The target is a bacterial nucleotidyltransferase domain-containing protein, or one domain of it: MIAVLYGSYAKGSAHKRSDIDLALYLNVKNEKEEMEIIDNILMSSDMDISILRLHDKDESPFVMQEALKGTHLIEPDTDTLYSITRKILHDCEDIRFRREIKVEQGR

The starting design is an 83-residue minibinder: NSRARILRMAKDEGLRILRRYLARIREIEEAAEEESEEVRERIEELREDALEDMRSFFDIQAAIYGLPPSVLEELESEVLREV

Computed backbone of the complex, before any changes:
């Protein structure tokens, strides 16, 4: 499990209306169980919480990469952290390599 | 979770990152019949991206495990020597 506070709260620049930016990797079997846990987190707090799922296929890996540099609320399992960070960086590389392909195709 | 293990894993990932970018650069060089300014600029961009990705991974490790800047500098130097 990974839990990271990032964005304005991690930087100490938060104001009253700032969302709490929370990046999560939950060790659950499927997306339904994950969303149930996330819903419980959102329902349990009076504060506005914005959750970034580190397994979200529709989210930018560059956003995930920046989020991982935030304040880790728990010490993550080393192998889990390594695996997730490696996957996120690999996805960033895939996107960057496509931009090069566009340049060659434009010849 | 010893520091030695963390550094070994980070070095392995740094090498993987740089080698993947270098392989991509070689693909571009082989596909280009002549070196144009556009090809040269793209290759330099990829070289810069490679270093940025490697350093980003090292920064994440440093943030979690409290690695000092001198340790990160030596780690980068080791990776650059061995890639």
């Amino acid at each position: 499990m990974i839990a990271v506070l990032y964005g304005s709260y991690a930087k100490g620049s938060a104001h009253k209306r700032s969302d709490i930016d929370l990046a999560l990797y939950l060790n659950v079997k499927n997306e339904k169980e994950e969303m149930e846990i996330i819903d419980n987190i959102l329902m349990s707090s009076d504060m506005d919480i914005s959750i970034l799922r580190l397994h979200d296929k529709d989210e930018s890996p560059f956003v995930m990469q920046e989020a991982l540099k935030g304040t880790h609320l728990i010490e993550p399992d080393t192998d889990t952290l390594y695996s997730i960070t490696r996957k996120i960086l690999h996805d960033c590389e895939d996107i960057r390599f496509r931009r090069e392909i566009k340049v060659e195709q434009g010849r | 979770n010893s520091r030695a293990r963390i550094l070994r894993m980070a070095k392995d990932e740094g090498l993987r990152i740089l080698r993947r970018y270098l392989a991509r650069i070689r693909e571009i060089e082989e596909a280009a019949e002549e070196e144009s300014e556009e090809v040269r600029e793209r290759i330099e961009e990829l070289r810069e991206d490679a270093l940025e990705d490697m350093r980003s991974f090292f920064d994440i490790q440093a943030a979690i495990y409290g690695l000092p800047p001198s340790v990160l500098e030596e780690l980068e130097s080791e990776v650059l020597r061995e890639v």

The site is mostly helical and lies between target residues Gln65 and Val103. It combines nonpolar surface from Leu68, Leu81, Tyr82, Leu89 and Phe97 with charged side chains such as Arg86, Glu93, Asp94 and Arg96. The binder meets it with two helices. All structures and binding effects described here are computed from modelled interfaces, not measured. Each variant is made from, and compared with, the parent sequence, meaning the best design up to that point.

## Variant 1: p.Arg24Pro

The predicted verdict on p.Arg24Pro is greatly reduced binding. In the parent sequence, Arg24 of binder helix 1 lies against target Phe97, hydrogen-bonds to its backbone and forms a salt bridge with Glu100. The variant has no reliable modelled placement on the target. Proline lacks a backbone amide hydrogen and probably disrupts the helix.

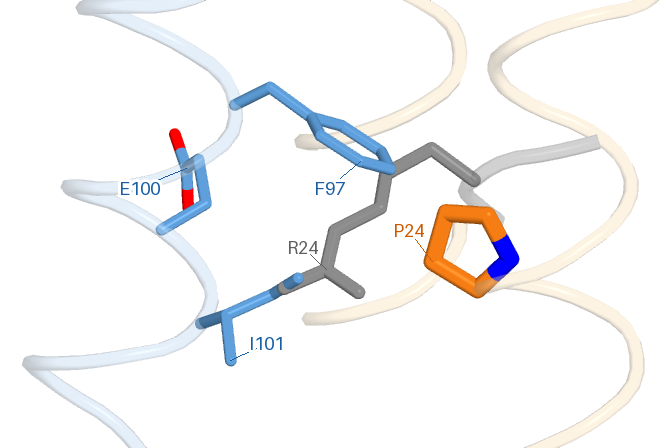
The p.Arg24Pro edit near target Phe97, Glu100 and Ile101, with the old side chain gray, the new one orange and target residues blue. Only one of the repeated predictions is pictured each time, with dashes for its possible hydrogen bonds; the discussion ignores those that don't recur across predictions.

## Variant 2: p.Arg20Phe

The computed affinity of the p.Arg20Phe variant comes out far behind that of the parent sequence. Arg20, in binder helix 1, rests against target His90, Glu93 and Phe97, hydrogen-bonds to His90 and pairs with the carboxylates of Glu93 and Asp94. Phenylalanine offers neither charge nor a hydrogen-bond donor to this acidic patch, which may be why no dependable complex emerges.

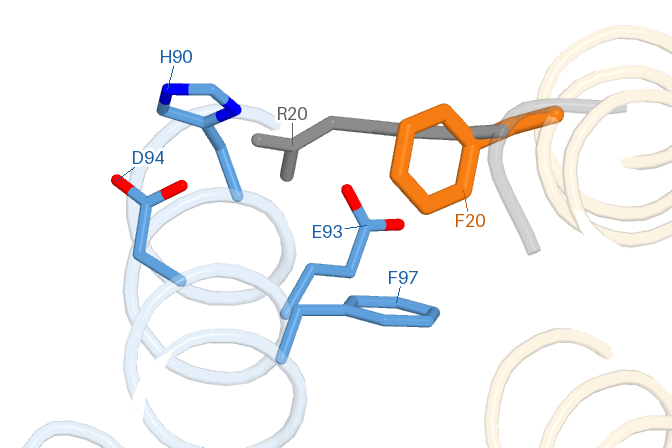
The p.Arg20Phe edit with target His90, Glu93, Asp94 and Phe97.

## Variant 3: p.Asn1Ser and p.Arg3Leu

The modelled grip of the variant carrying p.Asn1Ser and p.Arg3Leu neither tightens nor loosens appreciably. The binder's N-terminal Asn1 hydrogen-bonds to target Thr78, whereas serine makes no lasting contact. Position 3, in helix 1, does not engage the target with either side chain. The terminal bond appears dispensable, although gains elsewhere, including a salt bridge from binder Glu45 to target Arg99, could offset its loss. Neither edit is kept.

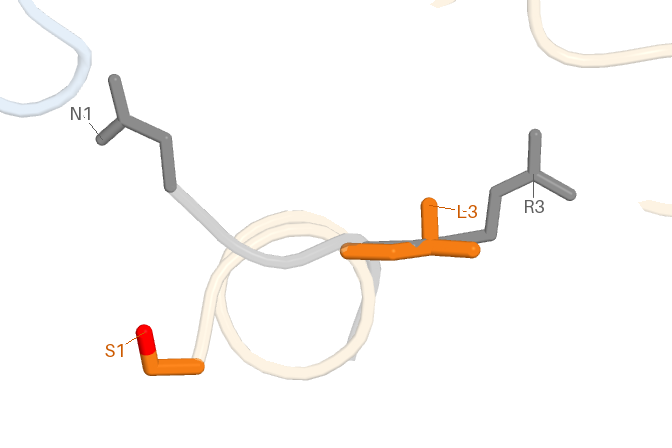
The p.Asn1Ser and p.Arg3Leu edits, with the old binder laid onto the new pose and no target residue near enough to draw.

## Variant 4: p.Arg5Glu

As far as predicted binding goes, p.Arg5Glu is roughly neutral. Reversing the charge in binder helix 1 removes a salt bridge with target Asp79, and the glutamate finds no steady partner. Exposed ion pairs at an interface rim often contribute little, and new polar contacts with target Tyr82, Arg99 and Lys69 may compensate. The parent sequence stands.

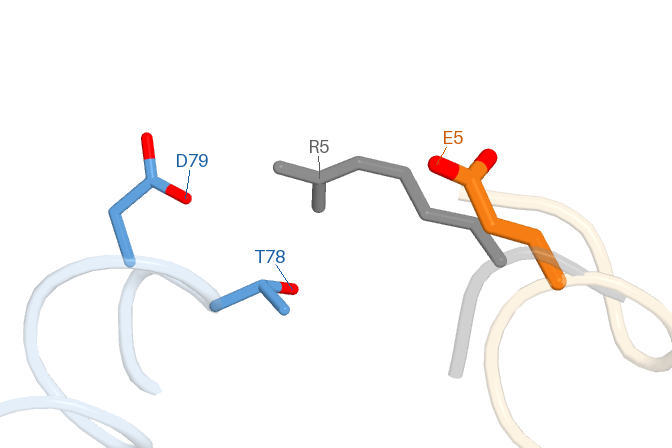
The p.Arg5Glu edit with target Thr78 and Asp79.

## Variant 5: p.Leu18Met

With p.Leu18Met installed, the design is expected to be a superior binder. Neither side chain at this helix 1 position makes sustained contact with the target, so direct contacts do not explain the gain. Elsewhere, binder Glu45 pairs with target Arg99, and binder Asp53 replaces Ser56 in hydrogen-bonding to target Gln65. Flexible methionine may subtly alter how the binder's helices sit together. The edit is carried forward.

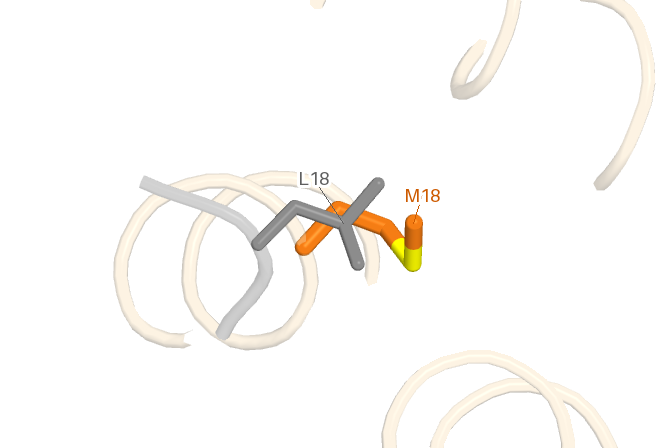
The p.Leu18Met edit, with no target residue near enough to draw.

## Variant 6: p.Asn1Leu

The computed verdict on p.Asn1Leu is reduced binding. Leucine still touches target Thr78 but cannot reproduce the asparagine's hydrogen bond, and binder Tyr65 loses contact with target Glu75. The serine-containing variant also gave up that bond without a penalty, so the likelier problem is a hydrophobic side chain at this polar edge. Asn1 is retained.

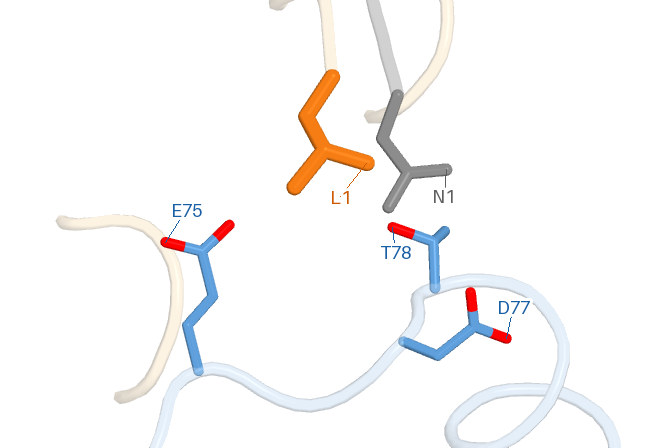
The p.Asn1Leu edit with target Glu75, Asp77 and Thr78.

## Variant 7: p.Glu13Trp

The predicted affinity of the p.Glu13Trp variant falls far short of the parent sequence's. Like glutamate, tryptophan at this helix 1 position lies against target Tyr82 and Arg86. However, binder Asn1, Arg5 and Arg16 lose interactions with target Thr78, Asp79 and Arg86, respectively. The bulky ring plausibly shifts the helix, and it removes a negative charge beside Arg86. The edit is discarded.

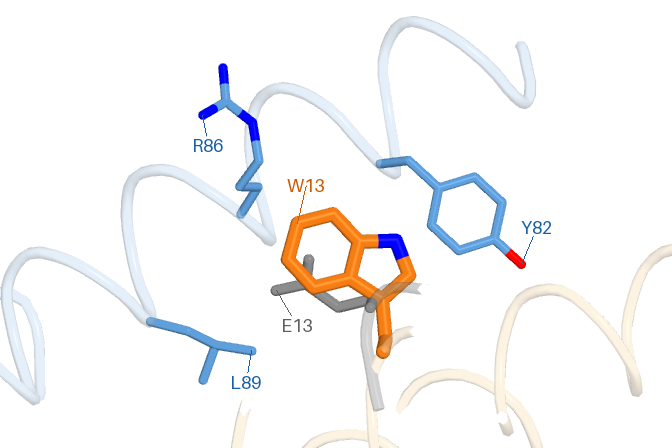
The p.Glu13Trp edit with target Tyr82, Arg86 and Leu89.

## Variant 8: p.Arg24Trp

The modelled grip of the p.Arg24Trp variant loosens sharply. The parent's arginine contacts both the side chain and the backbone of target Phe97, while the variant cannot be placed with any certainty. An aromatic partner for Phe97 is chemically reasonable, but the rigid double ring may be too large for this end of the interface.

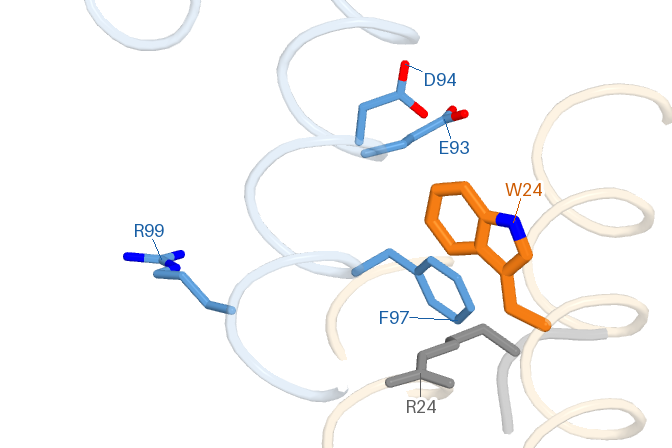
The p.Arg24Trp edit with target Glu93, Asp94, Phe97 and Arg99.

## Variant 9: p.Ile60Arg

For predicted binding, p.Ile60Arg is strongly detrimental. Ile60, in binder helix 2, nestles against target Leu68 and Lys69, and with arginine no trustworthy binding arrangement is found. A long cationic side chain is probably ill suited to a largely nonpolar surface bordered by a lysine. Isoleucine stays.

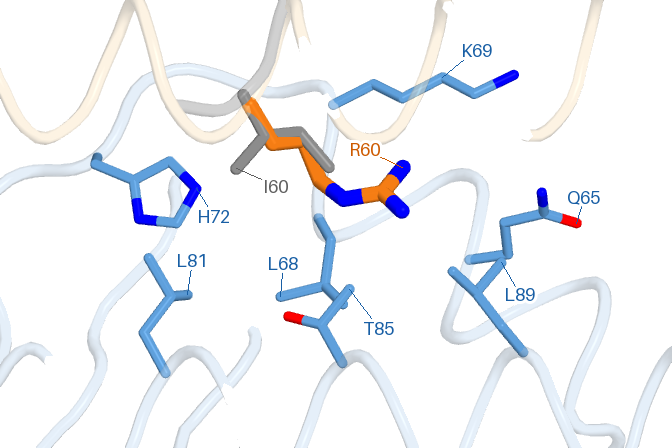
The p.Ile60Arg variant laid onto the earlier design's pose, with target Gln65, Leu68, Lys69, His72, Leu81, Thr85 and Leu89.

## Variant 10: p.Arg24Val

With p.Arg24Val installed, the design is predicted to be a much inferior binder. Valine preserves contact with target Phe97 but not the hydrogen bond to its backbone. Binder Arg42 also rearranges, leaving the backbone of target Arg96 and Arg99 to pair with Glu100. Touching Phe97 is apparently not enough, and a short, β-branched side chain may suit this helical position poorly. The edit is dropped.

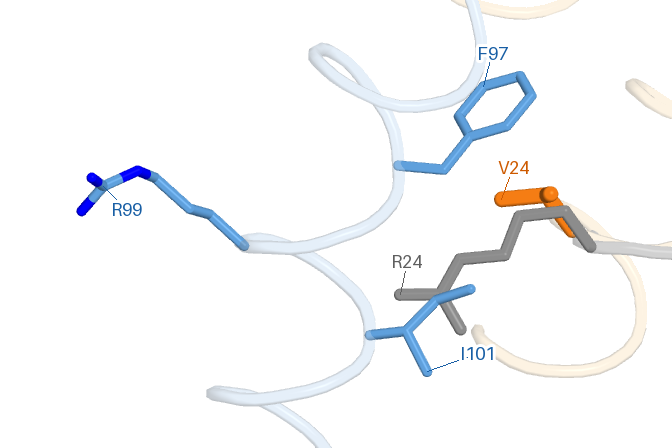
The p.Arg24Val edit with target Phe97, Arg99 and Ile101.

## Variant 11: p.Glu13Asp and p.Arg20Met

The predicted verdict on p.Glu13Asp with p.Arg20Met is severely reduced binding, and the models settle on no convincing complex. Aspartate keeps the charge of binder Glu13 but has less reach toward target Tyr82 and Arg86. Methionine cannot supply the bonds that binder Arg20 makes to target His90, Glu93 and Asp94. The result echoes p.Arg20Phe, but blame cannot be divided between the edits.

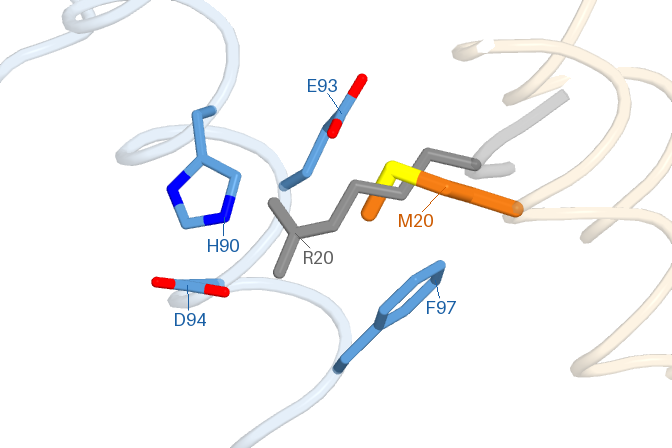
The p.Arg20Met edit with target His90, Glu93, Asp94 and Phe97.

## Variant 12: p.Arg24His and p.Phe57Met

The computed affinity of the variant with p.Arg24His and p.Phe57Met comes out ahead. Histidine lies against target Phe97 without the backbone hydrogen bond, so losing that bond is unlikely to account alone for the earlier results at position 24. Its compact ring may fit where tryptophan and valine do not. In binder helix 2, Met57 covers the same target residues as phenylalanine: Tyr82, Thr85 and Leu89. Binder Asp49 and Glu52 gain polar interactions with target Arg96. Neither edit can be credited separately, and both enter the parent sequence.

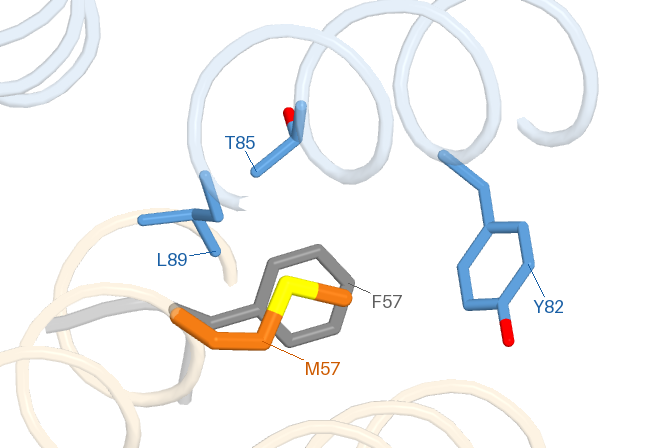
The p.Phe57Met edit with target Tyr82, Thr85 and Leu89.

## Variant 13: p.Glu52Val

The predicted grip of the p.Glu52Val variant is essentially unchanged. Glu52, in binder helix 2, forms a salt bridge with target Arg96, which valine only grazes. Binder Asp49 and Asp53 also lie near that arginine and may make the glutamate redundant. The edit is not adopted.

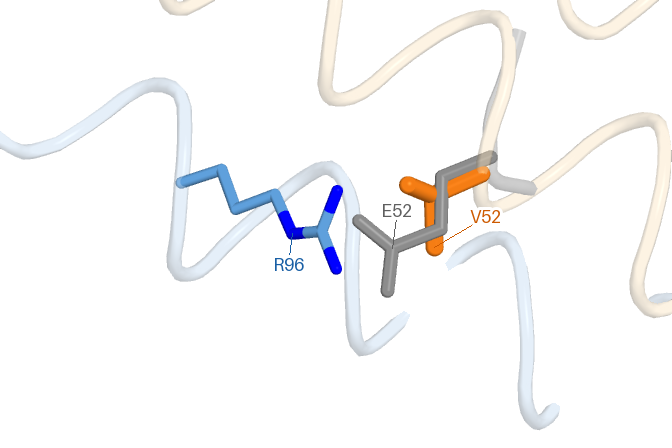
The p.Glu52Val edit with target Arg96.

## Variant 14: p.Ile64Val

As far as modelled binding goes, p.Ile64Val is beneficial. Valine, a methylene group smaller, keeps the contacts that this helix 2 position makes with target His72, Pro76 and Leu81. Binder Ile60 now reaches target Thr85 and binder Ala63 meets Lys69, although hydrogen bonds to target Arg96 and Gln65 are lost. The smaller side chain may let this end of the helix settle closer. The edit is carried forward.

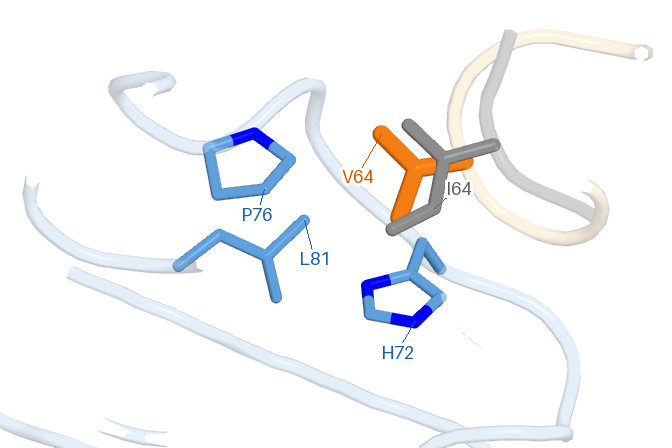
The p.Ile64Val edit with target His72, Pro76 and Leu81.

## Variant 15: p.Glu13Thr

With p.Glu13Thr installed, the design is expected to be an inferior binder. In this parent sequence, binder Glu13 lies against target Tyr82 and forms a salt bridge with Arg86. Threonine substitutes a hydrogen bond to Arg86 and loses the side-chain contact with Tyr82, while binder Met57 parts from target Thr85. Glutamate's length and charge seem to outweigh its proximity to the like-charged target Glu93, and it is retained.

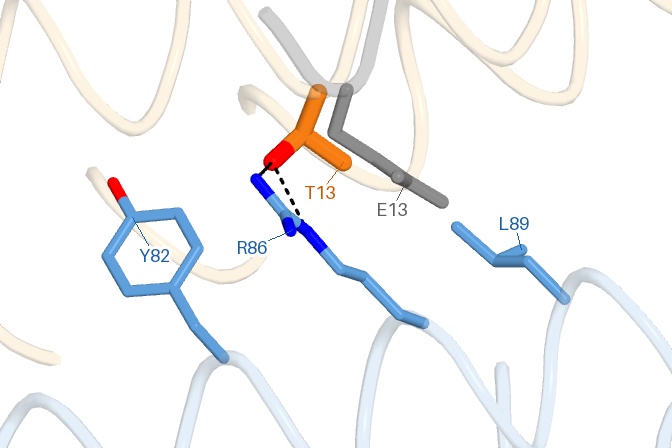
The p.Glu13Thr edit with target Tyr82, Arg86 and Leu89.

## Variant 16: p.Glu35Ile and p.Met57Phe

The computed verdict on p.Glu35Ile with p.Met57Phe is little change in binding. Position 35, in a binder loop, has no persistent target contact before or after. The restored phenylalanine meets target Tyr82, Thr85 and Leu89, as methionine does. This hints that His24 mattered more than Met57 in variant 12, although the loop edit and the intervening p.Ile64Val prevent a clean comparison. Neither edit is kept.

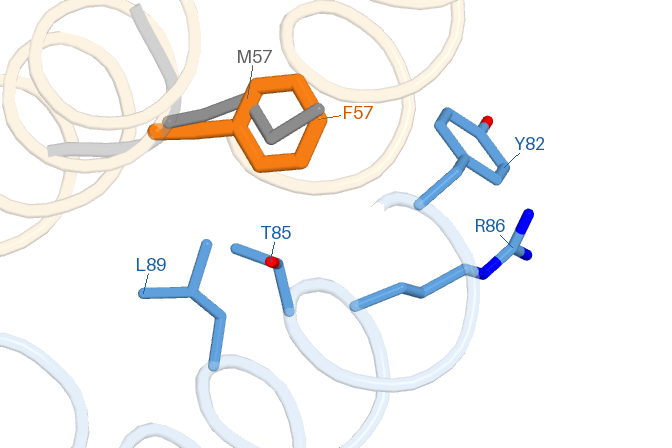
The p.Met57Phe edit with target Tyr82, Thr85, Arg86 and Leu89.

## Final design

The best design overall is variant 14, which carries p.Leu18Met, p.Arg24His, p.Phe57Met and p.Ile64Val: NSRARILRMAKDEGLRIMRRYLAHIREIEEAAEEESEEVRERIEELREDALEDMRSMFDIQAAVYGLPPSVLEELESEVLREV

It is predicted to bind far better than the starting design, and its interface is modelled with confidence.

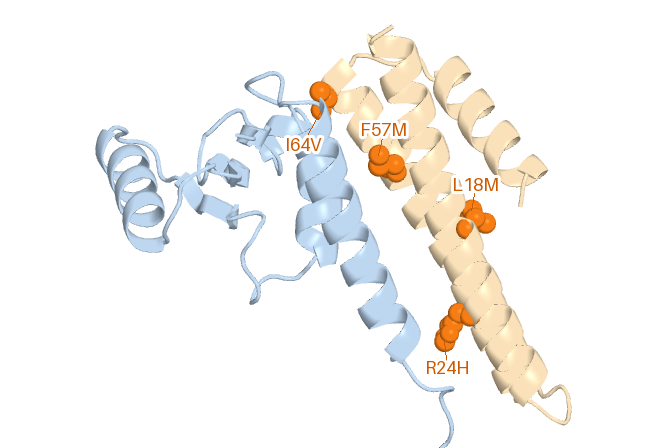
The final complex, with the target pale blue, the binder pale orange and side chains that differ from the start as orange spheres.

## What the predictions favor

In binder helix 1, the predictions favor arginine at position 20, facing target His90, Glu93 and Asp94, and glutamate at position 13, facing Tyr82 and Arg86. Beside target Phe97, position 24 accommodates histidine or arginine. Methionine is preferred to leucine at position 18, apparently for indirect reasons.

In helix 2, they favor nonpolar side chains: methionine or phenylalanine at 57 against target Tyr82, Thr85 and Leu89, isoleucine at 60 against Leu68, and valine rather than isoleucine at 64 against His72, Pro76 and Leu81. Binder Arg42, Glu45, Asp49 and Asp53 engage target Arg96 and Arg99, but are not tested by edits. The salt bridges from binder positions 5 and 52 each appear expendable.

The predictions argue against nonpolar replacements for Arg20, tryptophan or threonine at 13, proline, tryptophan or valine at 24, arginine at 60 and leucine at the N-terminus.